The target is a DUF7878 domain-containing protein from Dickeya: MKYISCVQKIKIEYSGLSFGSATTGPQLLSEVEGILIVRFDDEVFLSEDGILLLELAKDLSNWLKIGGDFAYYSMDYEDGPILSFKEAGGFWEVRSSWSEYACNGIDMLAIVNGVESFISSLAFDLKLKNIDVSLSIL

The starting binder is a nanobody (VHH) of 118 residues: ELQLVESGGGLVQAGGSLTVSCAASGFTFGNYAMHWSRQAPGKERELVATIYFSGSTDYADTVKGRFTISRDNAKNTLYLQMNSLKPEDTAMYYCARRKDNSPTDFYWGQGTQVTVSG

Backbone model:
Amino acid sequence: MKYISCVQKIKIEYSGLSFGSATTGPQLLSEVEGILIVRFDDEVFLSEDGILLLELAKDLSNWLKIGGDFAYYSMDYEDGPILSFKEAGGFWEVRSSWSEYACNGIDMLAIVNGVESFISSLAFDLKLKNIDVSLSIL
Amino acid sequence: ELQLVESGGGLVQAGGSLTVSCAASGFTFGNYAMHWSRQAPGKERELVATIYFSGSTDYADTVKGRFTISRDNAKNTLYLQMNSLKPEDTAMYYCARRKDNSPTDFYWGQGTQVTVSG
Repeated sequence: MKYISCVQKIKIEYSGLSFGSATTGPQLLSEVEGILIVRFDDEVFLSEDGILLLELAKDLSNWLKIGGDFAYYSMDYEDGPILSFKEAGGFWEVRSSWSEYACNGIDMLAIVNGVESFISSLAFDLKLKNIDVSLSIL
Repeated sequence: ELQLVESGGGLVQAGGSLTVSCAASGFTFGNYAMHWSRQAPGKERELVATIYFSGSTDYADTVKGRFTISRDNAKNTLYLQMNSLKPEDTAMYYCARRKDNSPTDFYWGQGTQVTVSG
């Protein structure tokens, strides 16, 4: 495992949103997918197609409400975690089992800001498609 | 073992102030959102205030502007400062943390009674 230090900003982004037939309900979790892109200070850390972006957003939303360590495992994949946050000694580590790199020593607020931006962007894009997830899923 | 122990409850006159505290142990306190809930006689438990691990806060409408949630992570202690107390605030007050992976389940303390007279 190789570590990147001095990361000040994490961006959790996506592209290529695709949909199934559902516009409401829990089926959305398995149907809203796209390319997940995670960057450390603008460098790509993770770029993976076929990610259930709404499933990820739900888990991240729960993490914002609860706290503690975070580990995202997808219903579509046997291996993982695809994305994880772990605190040690007042500093945070961001990892993926699909990457040979990890970020360590990052501030918790940088992670929170990246997470909030991702969730807000996805909710907005889904609302443009008449899919309102804020009350039933997030 | 996770423990949440509330203290500082008591009898106070309407319009008065009171601070209740919660001592937490058995988990990394600063990494979790923490909550105050209350239960009045014959009523369901209601969420009163939340402080997230990021430091942001939320309040029930019934207490906004009167109650302040805060935390001291070095002392593993959660606080609720209650001002302008009303008889309707009479309740058992509980410190709470959500269980992992659950939006609805909590670990609770034993509670501390706040009684507002007058």

The site centres on a target helix, Asn62 to Ile66, and the loop that follows it, Gly67 to Asp69. Nearby lie strand residues Glu87 and Trp92 and a helical surface bearing Met108, Leu109, Val112 and Glu116. Numbering runs sequentially along each chain, without an antibody scheme.

The nanobody's CDR1 follows the target backbone, with Asn31 and Ala33 making main-chain hydrogen bonds to Gly68 and Ile66, respectively. CDR2 brings Tyr52 and Phe53 to the interface, and CDR3 brings Arg98. All structures and binding outcomes here are computed predictions, not measurements. Each mutant is compared with the parent sequence, meaning the best design up to that point.

The first mutant changes Phe53 to Asp and is predicted to weaken binding. The phenylalanine ring sits against the target's Trp63, Leu64, Gly67, Met108 and Val112, whereas the aspartate version cannot be placed reliably. A short, charged side chain probably pays heavily for leaving water to face this greasy patch.

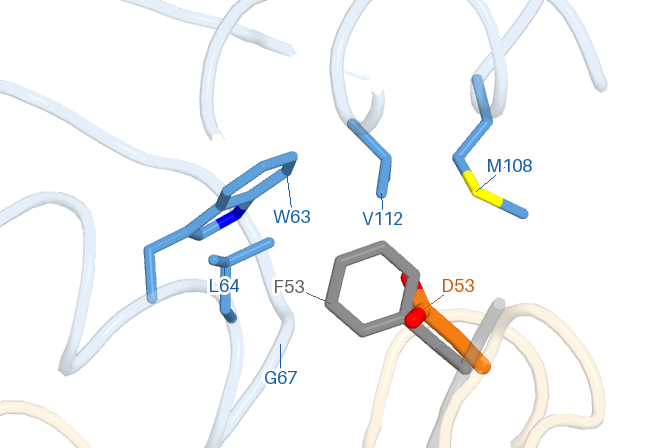
Phe53 (gray) to Asp (orange), laid onto the parent's pose, with target Trp63, Leu64, Gly67, Met108 and Val112 in blue. Dashes in these pictures mark polar contacts in a single prediction; the text follows the consensus of the predictions, so the two can differ.

In CDR1, Asn31 to Met comes out behind in the prediction. Besides its backbone bond, the asparagine hydrogen bonds to the target's Glu87 and touches Trp92. The mutant has no dependable pose, but methionine's extra length and lack of a side-chain hydrogen bond donor are plausible liabilities.

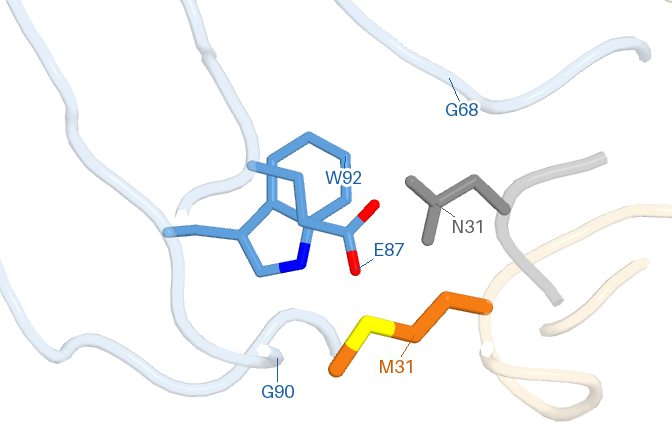
Asn31 to Met, with target Gly68, Glu87, Gly90 and Trp92.

Pairing Asn31 to Arg with Ser102 to Trp in CDR3 is predicted to destabilize the complex. Arginine could in principle pair with the target's Glu87, and Ser102 only grazes the target's Ile66, yet no convincing arrangement emerges. Either bulky replacement could be responsible.

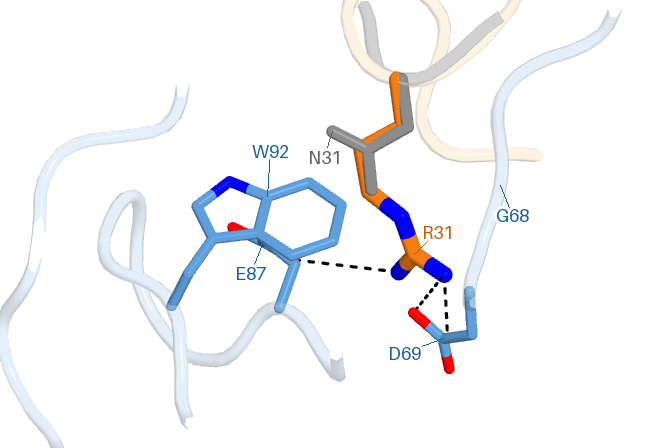
Asn31 to Arg, with target Gly68, Asp69, Glu87 and Trp92.

Also in CDR3, Pro103 to Leu is predicted to strengthen binding. Proline makes no lasting contact, while leucine reaches Asn62, Lys65 and Ile66 on the target helix. Its branched hydrocarbon likely suits the isoleucine and the nonpolar stem of the lysine. This mutant becomes the parent sequence.

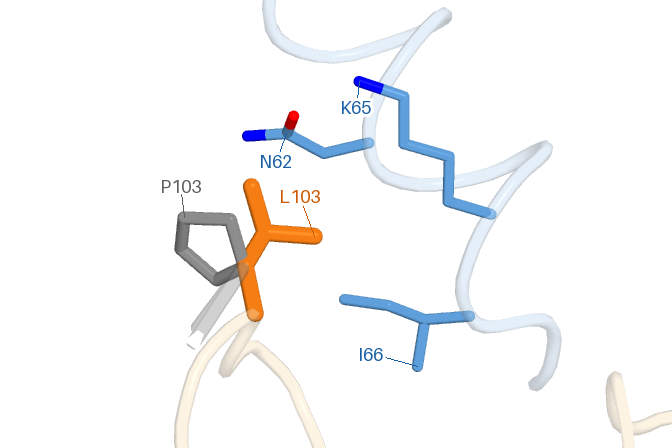
Pro103 to Leu, with target Asn62, Lys65 and Ile66.

Changing Tyr52 to Phe in CDR2 leaves predicted binding about the same. Both rings lie against the target's Lys65, suggesting that the hydroxyl adds little. The parent sequence keeps its tyrosine.

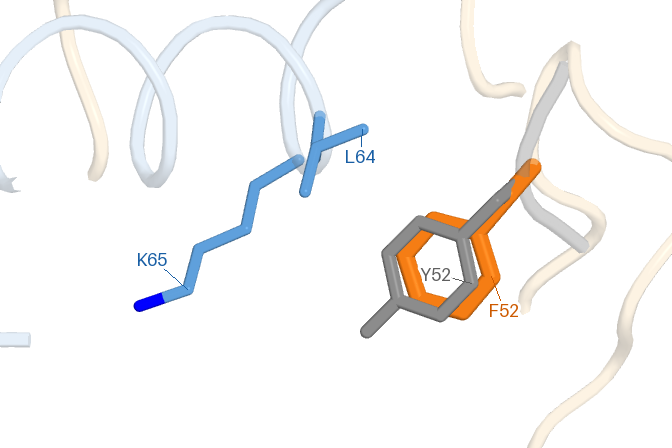
Tyr52 to Phe, with target Leu64 and Lys65.

A mutant combining Tyr32 to Val with Ser102 to Val falls far behind in the prediction. The CDR1 tyrosine covers the target's Gly67 and Gly68, and the mutant's placement is uncertain. Glycines expose backbone that a flat ring may cover better than a stubby valine, though the edit at 102, beside the target's Ile66, could also contribute.

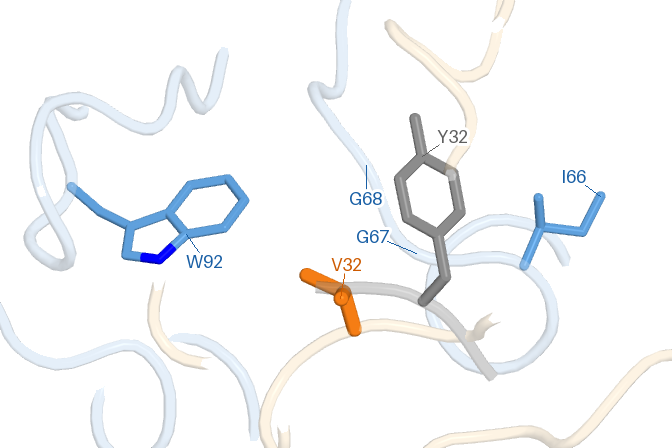
Tyr32 to Val, with target Ile66, Gly67, Gly68 and Trp92.

Arg98 to Gln is predicted to weaken binding sharply. The CDR3 arginine leans on the target's Ile66, and with glutamine the model settles on no clear binding mode. Since isoleucine is nonpolar, arginine may be serving as a long packing surface that glutamine cannot match.

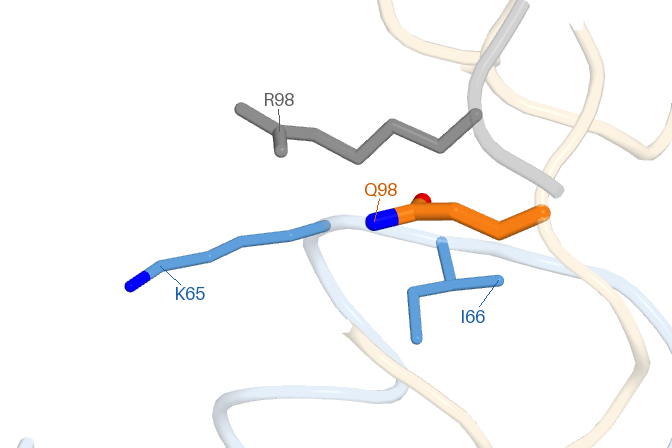
Arg98 to Gln, with target Lys65 and Ile66.

Together, Asn31 to Ser and Phe53 to Leu are predicted to stabilize the complex greatly. Serine keeps the backbone bond to the target's Gly68 and rests against Trp92. It gives up the hydrogen bond to Glu87, which the nanobody's Thr28 now supplies. Leucine retains the target's Trp63, Gly67, Met108 and Val112 but loses Leu64. The smaller side chains may let both loops settle more comfortably, although neither edit can be credited alone. Both are carried forward.

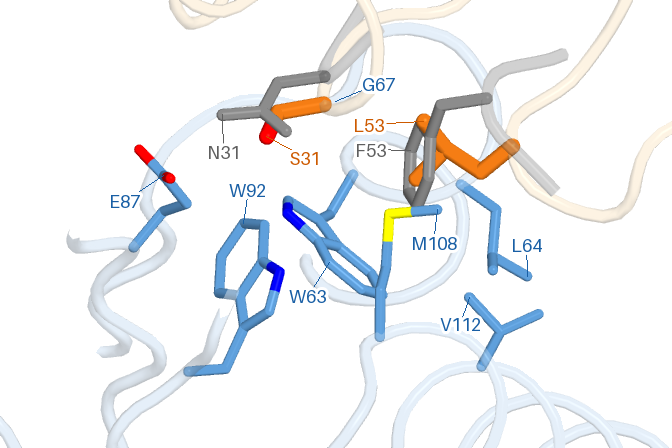
Phe53 to Leu and Asn31 to Ser, with target Trp63, Leu64, Gly67, Glu87, Trp92, Met108 and Val112.

With Asp100 to Leu in CDR3, the mutant comes out behind in the prediction. Aspartate just brushes the target's Ile66, and leucine adds only glancing contact with Gly67 and Asp69. The edit probably leaves a hydrophobic group exposed where a charged one was comfortable.

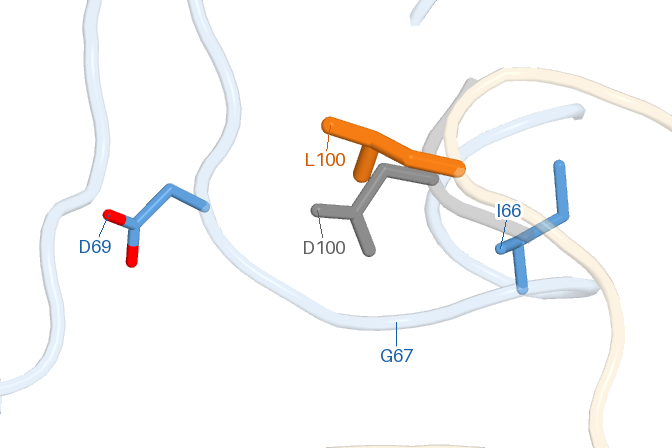
Asp100 to Leu, with target Ile66, Gly67 and Asp69.

Back in CDR2, Leu53 to Met comes out ahead in the prediction. Methionine holds on to the target's Trp63, Gly67 and Met108, and trades Val112 for Leu64. Its flexible, unbranched chain may follow the contours of this hydrophobic patch more closely. Met53 joins the parent sequence.

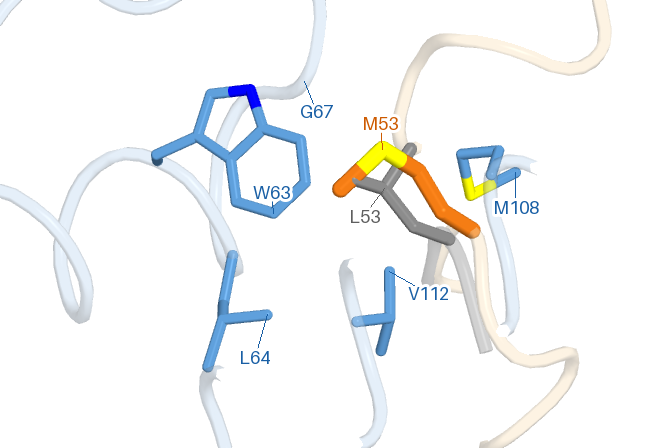
Leu53 to Met, with target Trp63, Leu64, Gly67, Met108 and Val112.

Ser54 to Leu, made alongside Arg98 to Tyr, is roughly neutral in the prediction. The CDR2 serine skims the target's Leu109, Val112 and Glu116, while leucine presses against Met108, Leu109 and Val112. Tyrosine preserves the contact with the target's Ile66, but the nanobody's Met53 loses touch with Trp63. Gains and losses may cancel, and neither edit is kept.

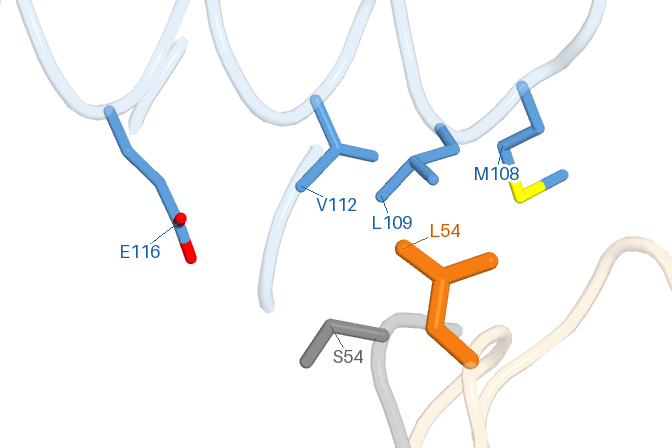
Ser54 to Leu, with target Met108, Leu109, Val112 and Glu116.

On its own, Ser54 to Met is predicted to destabilize the complex. Like leucine, it meets the target's Met108, Leu109 and Val112. That looks like a good chemical match, so the contacts do not explain the result.

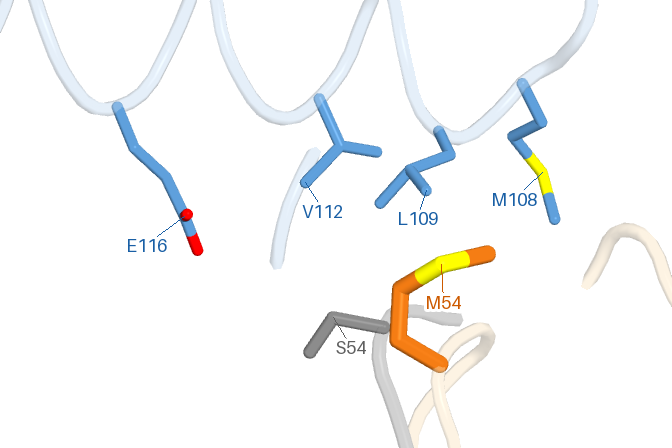
Ser54 to Met, with target Met108, Leu109, Val112 and Glu116.

Leu103 to Ser is predicted to weaken binding substantially. Packing against the target's Asn62, Lys65 and Ile66 disappears at this position, and a contact gained between the nanobody's Ala33 and Ile66 does not compensate. As with proline, the side chain seems unable to reach the helix.

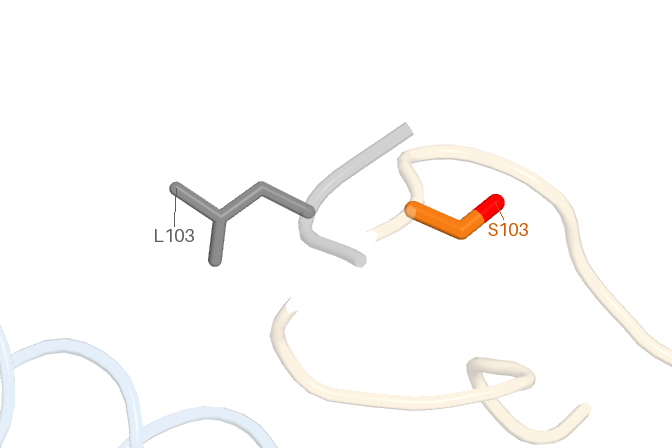
Leu103 to Ser, with the parent nanobody laid onto the mutant's pose.

The mutant carrying Ser31 to Gln and Asp100 to Phe lands far behind in the prediction. Glutamine keeps the backbone bond to the target's Gly68 and touches Glu87 as well as Trp92. At 100, a faint contact with the target's Ile66 gives way to an equally faint one with Asp69. Crowding at 31 and an exposed ring at 100 would each fit earlier mutants, but their effects cannot be separated.

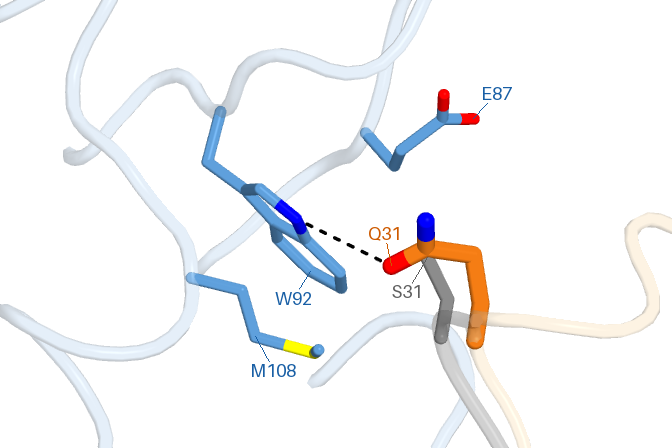
Ser31 to Gln, with target Glu87, Trp92 and Met108.

As a single edit, Ser102 to Trp is predicted to destabilize the complex severely. Serine's light touch on the target's Ile66 is lost and the indole finds no stable partner, although the nanobody's Tyr32 now meets Ile66. The large ring may disturb how CDR3 sits.

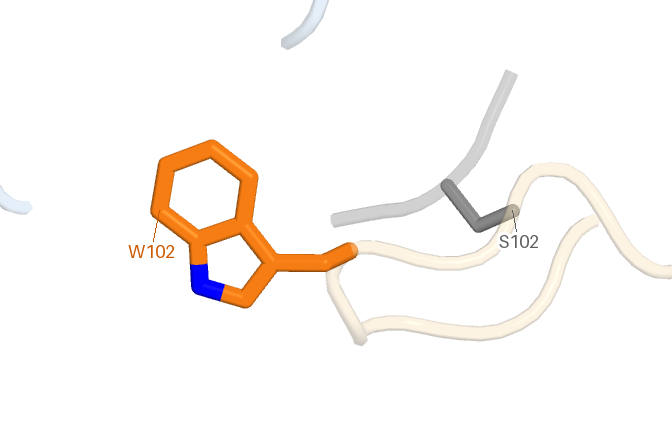
Ser102 to Trp, with the parent nanobody superimposed on the mutant's pose.

Combining Tyr52 to Asn with Leu103 to Gly is predicted to weaken binding greatly. Asparagine leaves the target's Lys65 and only grazes Leu64 and Glu116, while glycine keeps none of leucine's hold on the helix. Elsewhere, the nanobody's Ala33 picks up Lys65 and Ile66, and its Met53 picks up Val112, apparently too little to offset the losses. The earlier serine mutant implicates position 103, but the share due to 52 is unknown.

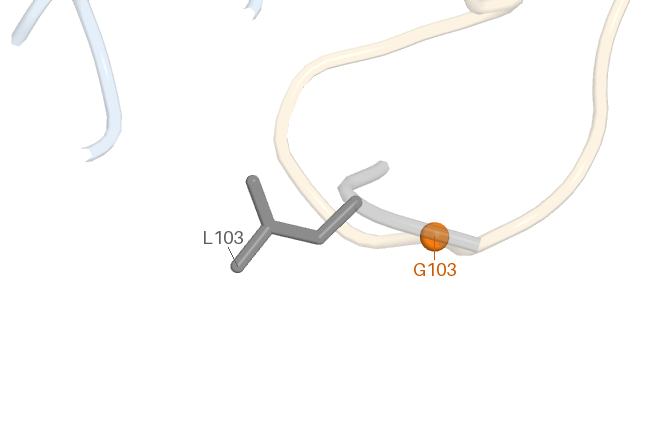
Leu103 to Gly, with the parent nanobody overlaid on the mutant's pose.

The best design overall carries Asn31 to Ser, Phe53 to Met and Pro103 to Leu. It comes out far ahead of the start in the prediction, with a confidently modelled interface.

Its sequence is: ELQLVESGGGLVQAGGSLTVSCAASGFTFGSYAMHWSRQAPGKERELVATIYMSGSTDYADTVKGRFTISRDNAKNTLYLQMNSLKPEDTAMYYCARRKDNSLTDFYWGQGTQVTVSG

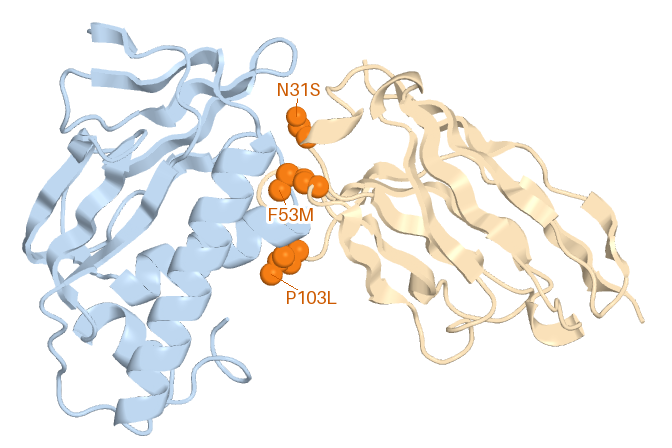
The final complex, with the target in pale blue, the nanobody in pale orange and side chains that differ from the start as orange spheres.

Against this target, the predictions favor a binder that surrounds backbone hydrogen bonds with well-fitted nonpolar packing. In CDR1, Ser31 and Ala33 bond to the backbone of the target's Gly68 and Ile66, Thr28 bonds to its Glu87, and the Tyr32 ring covers its two glycines. A small polar residue appears to suit 31, though serine is only tested alongside another edit.

The clearest preferences are for a hydrophobic side chain at binder position 53, with methionine favored against the target's Trp63, Leu64 and Met108, and for leucine at 103 against its Asn62, Lys65 and Ile66. Position 52 accepts either Tyr or Phe over the target's Lys65, and 98 seems to need a large side chain, such as arginine or perhaps tyrosine, over its Ile66.

The predictions disfavor aspartate at binder position 53, long side chains at 31, glutamine at 98 and small residues at 103. Positions 54, 100 and 102 sit at the rim of the interface and are best left small and polar, since no mutant that adds hydrophobic bulk there improves predicted binding.